# Reshaping a minibinder against a GreA/GreB family elongation factor

Our target is a GreA/GreB family elongation factor from Oligoflexus, or possibly one domain of it. The site combines a helical surface, carrying both greasy and charged side chains, with neighbouring strands and loops.

Here is the target: MANRKTQLVEQLMPLIETEIRILQKSLDSASEAATHPESKPENKYDTRGLEASYLAGAQRERLNELKNALFSLQNMVVRDFTADDRIAPTALVELEQDGRQSSYFLLPLGAGFMLQWEGKPVQVLTPQSPLGQALLHKNVGDAVKIRAGSAIKEYEILQVL

And here is our starting binder, with three helices and 63 residues: MTTEEAIDLLEEYMDDLREKNPNFTYSVSMKPFEEFLEKVKKKSGLSPETLKELVKAFEAFFQ

Folding the sequences together gives this model.
């Protein structure tokens, strides 16, 4: 019998595929534009060329990550968790911060998307993020703290599925 | 402004965008990020070092 959380992977894969197409198209357009004369910086404080270079690099890196994530998701086994299990990849985690509840789906790759679970939004996280890293190996009832800029955010783990 | 201050402002801006937009993705966020960079540039200038750190901070939202 199929794990109910496999629907989260089923939601995620088309979102990743769409994002791949958008980013590839954007990079193809930027590459074609780069074969034409571009305006040079007008002075040493004009970083427009450097901005374009960094953004294109970031987009290409993101595109590669998404392709890897899509490949990984095709073979992913989604695990069921109980309150006694330590959080690991494929955990669906509900947190509370300042009386507000939020839900996260922890994956090795594929962060940066919002999914739906039982009518509630779910954010995909990876262990490379501060929150994802802090959640690894924790249990229901644990508190986790992360630094967000100059502030400290504290969460309580309410549920793991 | 300092690089750290710019990063703090970016993080607040991106958190607000994510909270208000349930379909928040990397591609949807690219234009807002460019607009943020323009605001920093106009307000205090944007050094190559700060730009590099802001791009890193932007990418961190999608990890």
């Amino acid at each position: 019998m199929a794990n109910r959380k496999t629907q989260l992977v089923e939601q995620l894969m088309p979102l990743i595929e769409t994002e791949i197409r958008i980013l590839q198209k954007s990079l193809d357009s930027a590459s074609e534009a780069a074969t034409h004369p571009e305006s040079k910086p007008e002075n040493k404080y004009d970083t427009r060329g450097l901005e374009a270079s960094y953004l294109a690099g970031a987009q290409r890196e993101r595109l590669n990550e998404l392709k890897n994530a899509l490949f990984s998701l095709q073979n992913m086994v989604v695990r069921d968790f109980t309150a006694d299990d330590r959080i690991a990849p494929t955990a669906l985690v509900e947190l509370e911060q300042d009386g507000r509840q939020s839900s996260y789906f922890l994956l090795p790759l594929g962060a940066g998307f919002m999914l739906q679970w039982e009518g509630k939004p779910v954010q995909v996280l990876t262990p490379q993020s501060p929150l994802g890293q802090a959640l690894l190996h924790k249990n229901v009832g644990d508190a986790v703290k992360i630094r967000a800029g100059s502030a400290i955010k504290e969460y309580e783990i309410l549920q793991v599925l | 402004m300092t690089t750290e201050e710019a990063i703090d402002l970016l993080e607040e801006y991106m958190d607000d965008l994510r909270e208000k937009n349930p379909n928040f993705t990397y591609s949807v966020s690219m234009k807002p990020f460019e607009e943020f960079l323009e605001k920093v540039k106009k307000k205090s200038g944007l050094s190559p070092e700060t730009l590099k750190e802001l791009v890193k901070a932007f990418e961190a939202f999608f990890q």

Every structure and binding outcome we will see is computed, with nothing measured in a laboratory. In each round, a script changes the binder, and we compare the variant with the best design so far.

## Round 1: E38S, V55L, Q63T

We begin with binder E38, near the like charge of target E51; V55, against target Y54; and Q63, hydrogen-bonded to target T126. These changes are predicted to be very damaging. No reliable pose emerges, so we cannot single out a cause, and we keep the starting design.

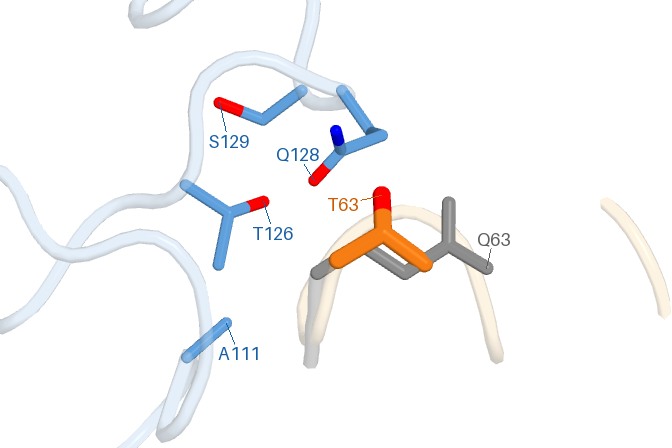
Q63T near target T126, Q128 and S129, with the old side chain gray, the new one orange and target residues blue. Throughout, dashed lines are the polar contacts of just the one model drawn; some don't hold up in repeat predictions, and the text doesn't count them.

## Round 2: E4R, E19A, E34Q

On the binder, E4 has no steady contact, E19 forms a salt bridge with target R100, and E34 leans on target L55. The variant is about level by the score and is set aside. The bridge disappears, suggesting it is dispensable, while the similarly sized Q34 still meets target L55.

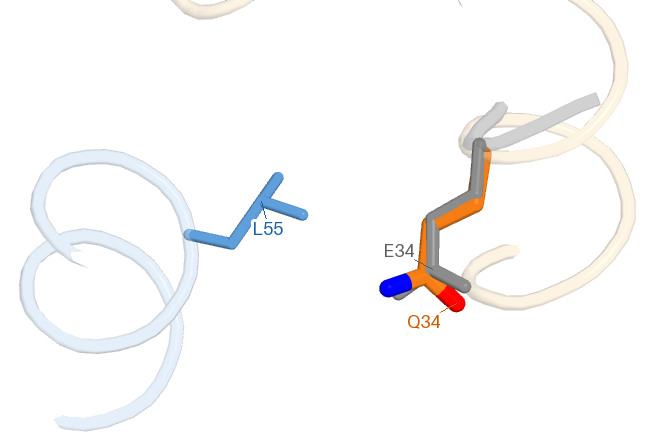
E34Q beside target L55.

## Round 3: E11A, R18L, E59F

Binder E11 hydrogen-bonds to the backbone of target G149, R18 touches target Q123, and E59 rests on target A58, near target E61. Replacing all three is predicted to diminish binding sharply. Lost polar groups or added bulk might be responsible, but we have no trustworthy pose to inspect.

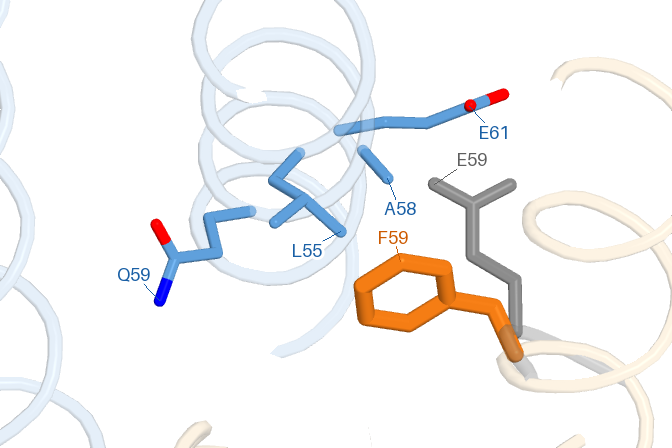
E59F among target L55, A58, Q59 and E61.

## Round 4: F24E, L46G, L51Q

Binder F24 grazes target G112, F113 and M114, L46 grazes target T47 and E51, and L51 nestles against target L50, E51 and Y54. The result is far inferior by the score, with its placement uncertain. Removing three hydrophobic side chains could weaken either the interface or the binder's fold.

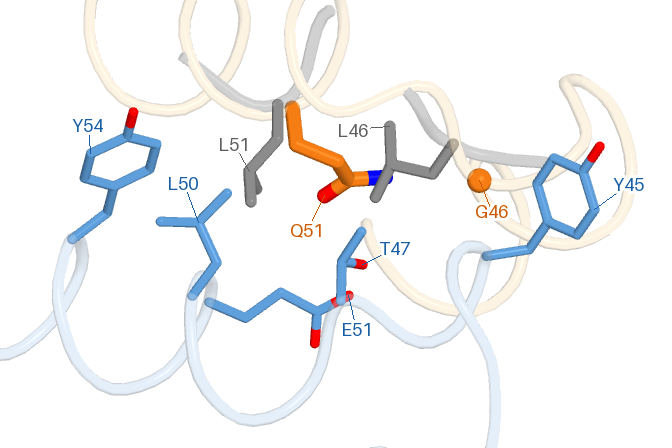
L51Q and L46G, overlaid on the earlier pose, near target T47, L50, E51 and Y54.

## Round 5: E34Y, P48M

Binder E34 touches target L55, and P48 touches target L50. Enlarging both is predicted to be severely damaging. No dependable pose remains; perhaps the rigid proline helps position helix 3, though the tyrosine could also contribute.

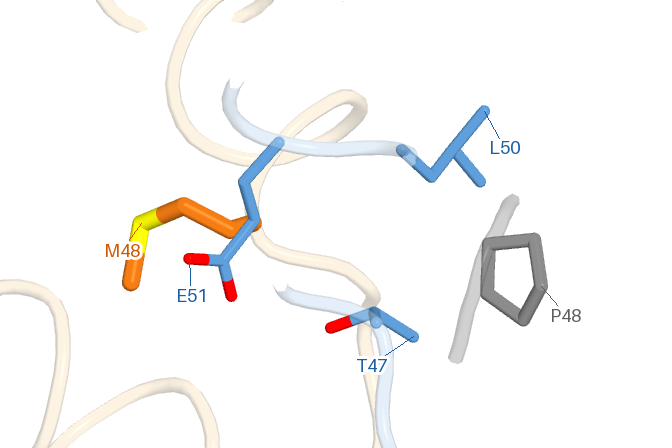
P48M, overlaid on the earlier pose, near target T47, L50 and E51.

## Round 6: Y26F, F33L

Binder Y26 lies against target L23, Q59 and R62, and hydrogen-bonds with target E19, A58 and Q59. Binder F33 covers target L55. Together, the changes are predicted to diminish binding greatly, leaving no convincing pose. We have removed a hydroxyl and an aromatic ring, and this round cannot separate their effects.

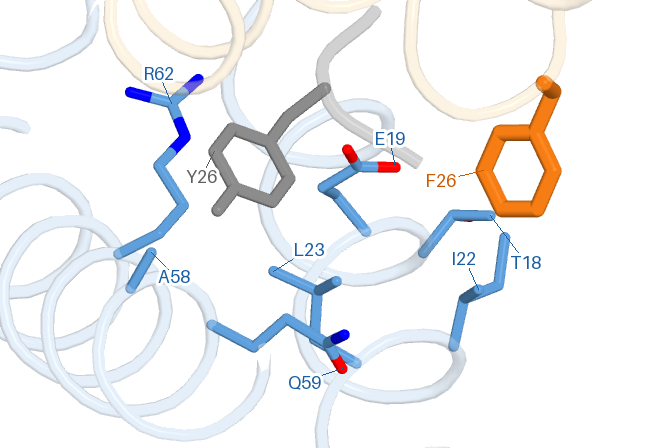
Y26F, overlaid on the earlier pose, among target E19, L23, A58, Q59 and R62.

## Round 7: E4K, F62I

Binder E4 has no regular partner, while F62 contacts target R62 and G112, its backbone hydrogen-bonding to that arginine. By the score, this pair is much inferior, and the pose becomes unreliable. Position 4 accepted a positive charge in round 2, so suspicion falls on losing the flat ring.

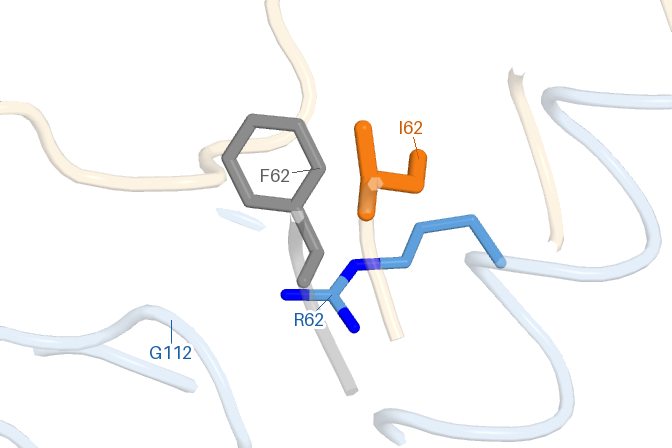
F62I beside target R62 and G112.

## Round 8: P22T, S27T

Binder P22 brushes target M114; S27 hydrogen-bonds to target E19 and touches target I22. Both threonines are predicted to be tolerated, with no real gain, so we leave them behind. T27 keeps the hydrogen bonds, probably because it retains a hydroxyl, and adds packing against target E19 and L23.

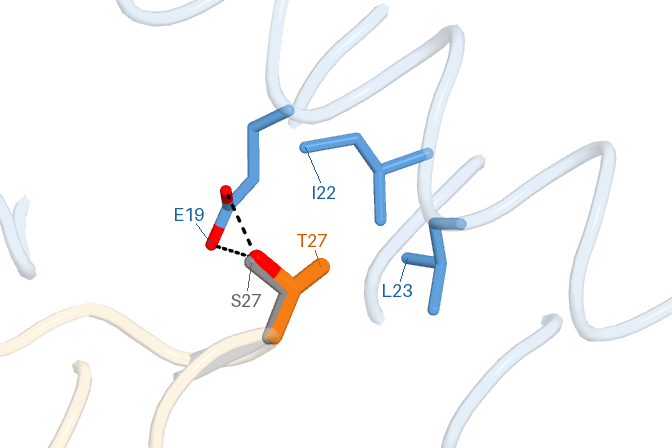
S27T near target E19, I22 and L23.

## Round 9: E12D, K41R

Binder E12 makes no lasting contact, and K41 forms a salt bridge with target E51. This pair is predicted to boost binding, and we carry both changes forward.

D12 still has no steady partner. R41 keeps the bridge and lies against target R48, despite their like charges. Meanwhile, binder E38 gains a salt bridge with target R48 and is no longer close to target E51. Arginine's broad, flat tip may organize this charge network, although K41R is never tested alone.

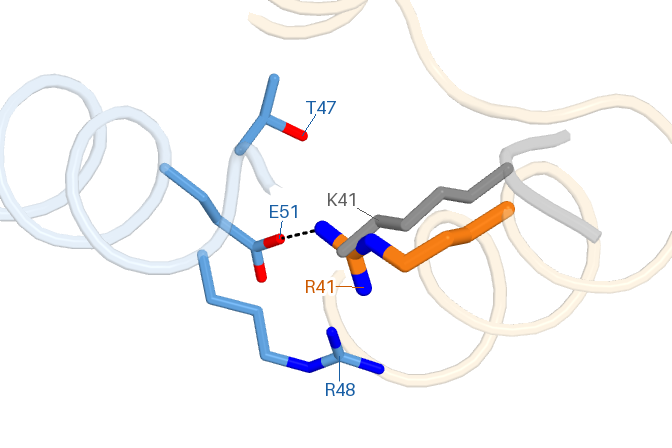
K41R among target T47, R48 and E51.

## Round 10: E4A, E59D

Binder E4 now skims target S150, while E59 sits on target A58, near the negative target E61. The score is essentially unchanged, and neither change is kept. A4 has no steady contact, and the shorter D59 only grazes target A58, so lost packing may offset reduced repulsion.

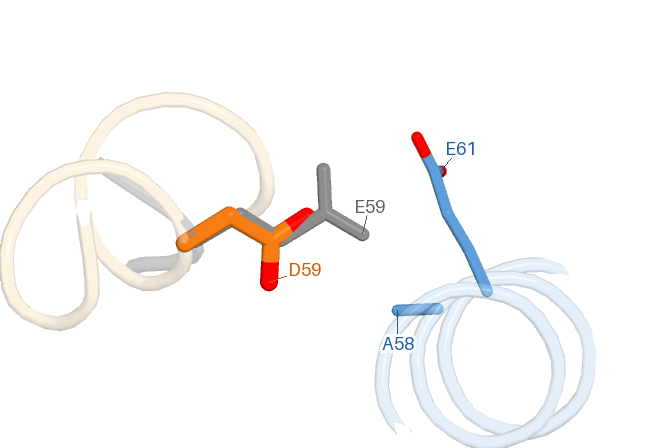
E59D near target A58 and E61.

## Round 11: Y26H, L46V, L51K

Binder Y26 rests against target L23, Q59 and R62, the backbone of L46 hydrogen-bonds to target T47, and L51 meets target L50, E51 and Y54. The combination is predicted to be highly damaging, with no credible pose. One plausible reason is that two well-packed positions become more polar.

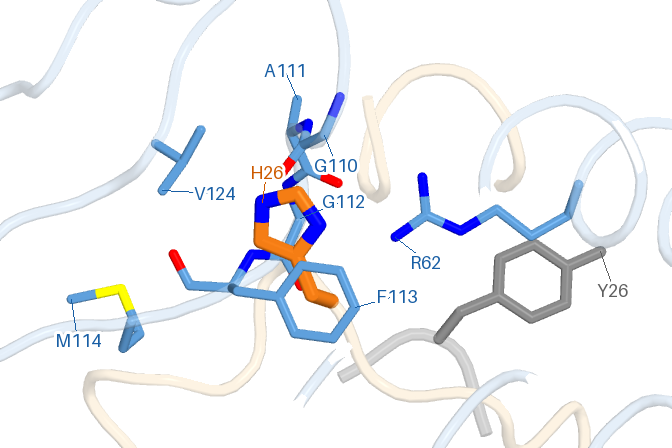
Y26H, overlaid on the earlier pose, near target R62, G112, F113 and M114.

## Round 12: P22F, K52A

Binder P22 lightly touches target M114, and K52 lies on target Y54. These changes are predicted to leave binding about the same, and are not adopted. F22 still only brushes its partner, while A52 still reaches the tyrosine, suggesting that lysine's long, charged end is unnecessary.

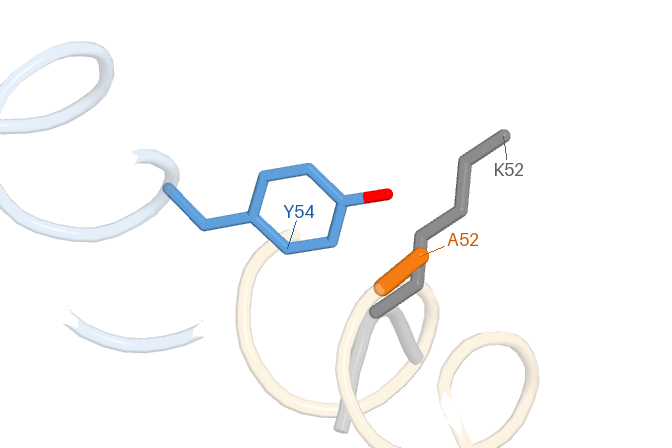
K52A beside target Y54.

## Round 13: T25R, V55M

Binder T25 contacts target F113, and V55 contacts target Y54. The longer side chains are predicted to diminish binding substantially. Without a secure pose, crowding is only a guess, though round 1 also enlarged position 55 and fared similarly.

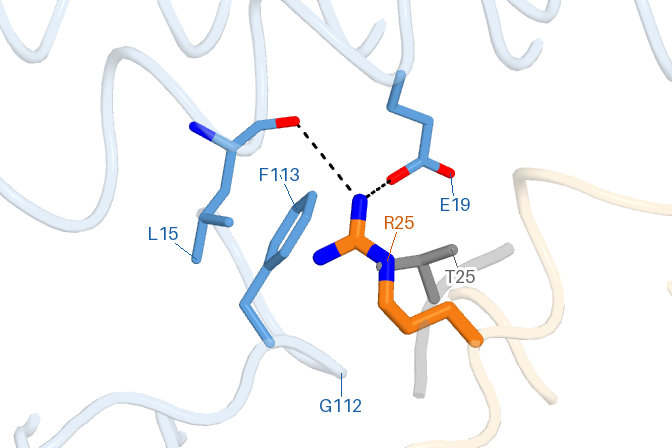
T25R near target L15, E19, G112 and F113.

## Round 14: P48T, L51F

Binder P48 sits against target T47 and L50, and L51 against target L50, E51 and Y54. The score marks this variant as far inferior, and its pose is unresolved. Phenylalanine keeps position 51 hydrophobic, so shape may matter too, unless losing the proline explains everything.

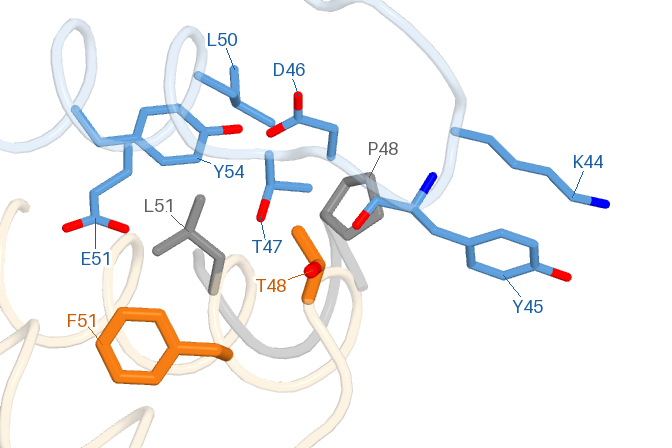
L51F and P48T, overlaid on the earlier pose, near target T47, L50, E51 and Y54.

## Round 15: K20E, Y26F, V28Q

Binder K20 and V28 lack steady contacts; Y26 touches target L23, Q59 and R62, with a backbone hydrogen bond to target E19. The trio is predicted to be advantageous and joins the best design so far.

F26 preserves those contacts and adds packing on target A58, while binder T25 gains a hydrogen bond to target E19. A few contacts elsewhere fade, including binder R18 with target Q123. The plain ring may fit better, but E20 and Q28, still without partners, could help indirectly. Looking back, F33L becomes the likelier culprit in round 6.

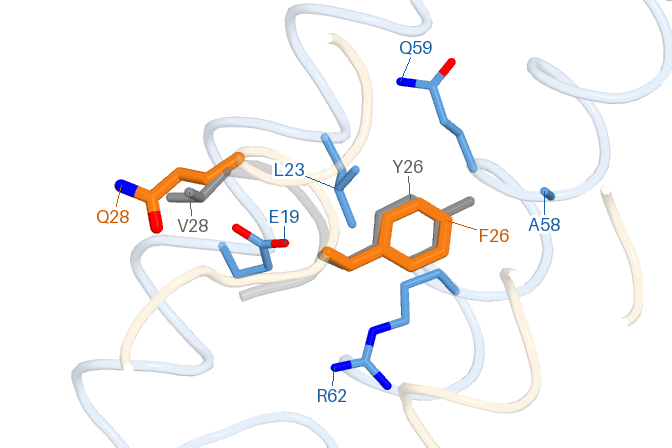
Y26F and V28Q, with target E19, L23, A58, Q59 and R62.

## Round 16: E4Q, L17K, S44G

None of these three binder residues steadily touches the target. Changing them is predicted to be very damaging, and no clear pose survives. Contacts cannot explain this; a charge replacing leucine, or a flexible glycine in helix 2, might unsettle the fold.

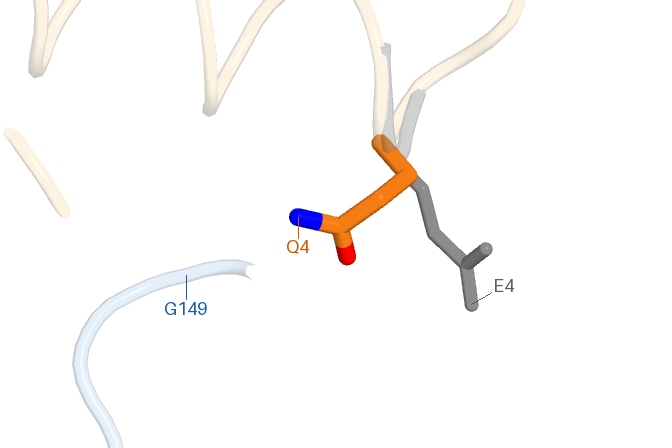
E4Q, overlaid on the earlier pose, near target G149.

## Round 17: F26Y, E34Y, F62A

Binder F26 packs against target L23, A58, Q59 and R62, E34 against target L55, and F62 against target G112, with a backbone bond to target R62. This variant is far inferior by the score.

Here we do have a pose. Y34 gains a hydrogen bond to target Q59, but Y26 loses packing on target A58 and Q59, and A62 only skims its neighbours. Since earlier designs accommodated Y26, losing the ring at 62 is a plausible cause, echoing round 7. However, E34Y also appeared in round 5 and remains suspect.

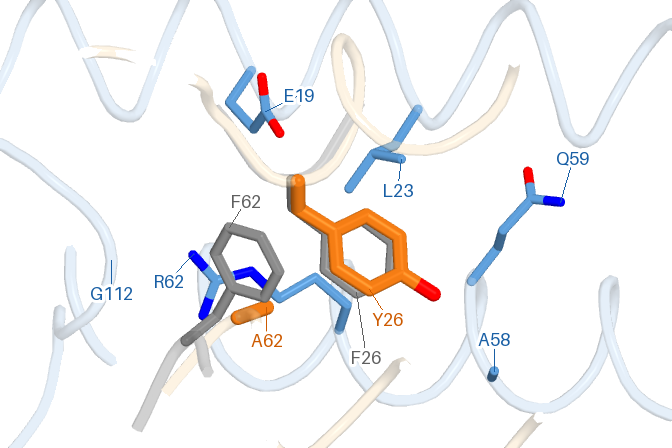
F26Y and F62A among target E19, L23, A58, Q59, R62 and G112.

## Round 18: E4Q, D15F

Binder E4 has no steady partner, and D15, originally salt-bridged to target K153, now just grazes it. The pair is predicted to be tolerated, without displacing the best design so far. Neither new residue makes lasting contact, though binder D12 gains hydrogen bonds to target S150. E4Q therefore seems an unlikely cause in round 16.

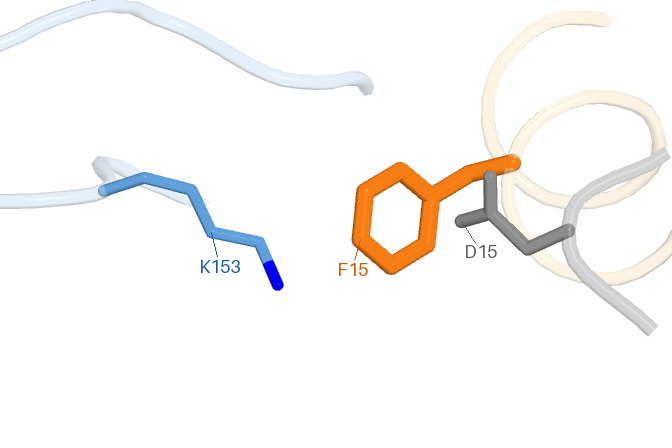
D15F near target K153.

## Round 19: E11A, E34K, K43E

Binder E11 hydrogen-bonds to the backbone of target G149, E34 rests on target L55, and K43 has no regular contact. We see little difference by the score and keep none of the changes. A11 loses its bond, apparently a dispensable one. K34 still meets target L55, suggesting that the side chain's carbon stretch matters more than its charge.

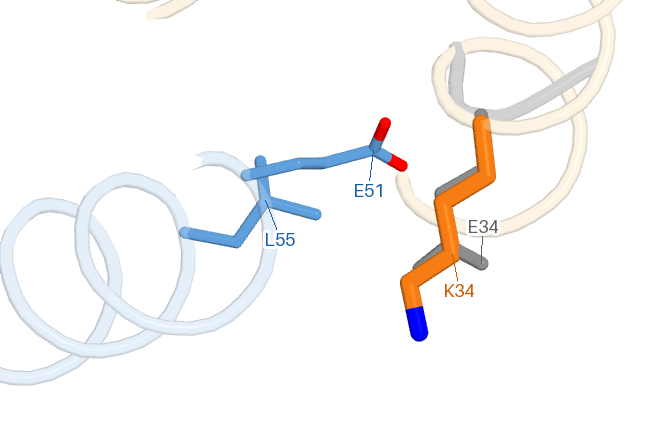
E34K near target E51 and L55.

## The overall best design

The best design comes from round 15. It carries E12D, K20E, Y26F, V28Q and K41R, is far superior to the start by the score, and has a confidently predicted interface.

Its sequence is: MTTEEAIDLLEDYMDDLREENPNFTFSQSMKPFEEFLEKVRKKSGLSPETLKELVKAFEAFFQ

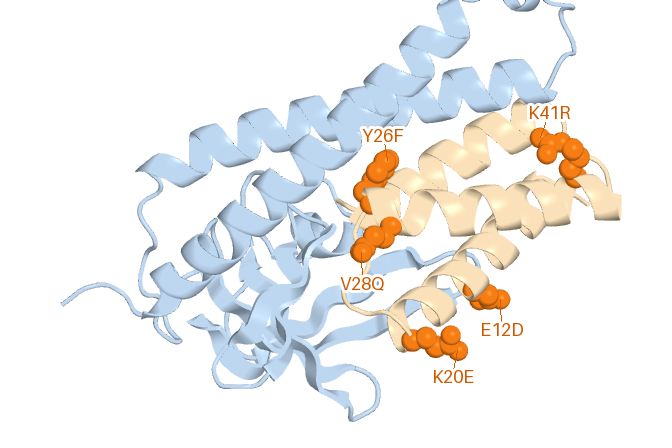
The whole final complex, with the target pale blue, the binder pale orange and changed side chains as orange spheres.

## What this target wants

The predictions favor hydrophobic packing along the target's helices. Binder F26 lies among target L23, A58, Q59 and R62, while binder M30 and F33 cover target L55. Binder P48, L51 and V55 fit the patch around target L50 and Y54, and binder F62 places a ring against target G112.

Around that packing, they favor small hydroxyl-bearing residues at binder positions 25 and 27, facing target E19, and the binder's R41 and E38 pairing with target E51 and R48. Binder position 34 accepts glutamate, glutamine or lysine, and positions 4, 22 and 52 are also forgiving.

The predictions argue against replacing binder P48 or L51, enlarging V55, shrinking F33 or F62, and putting charges or glycines where the fold may need support. Each warning comes from combined changes, so treat it as an inference about what this surface prefers.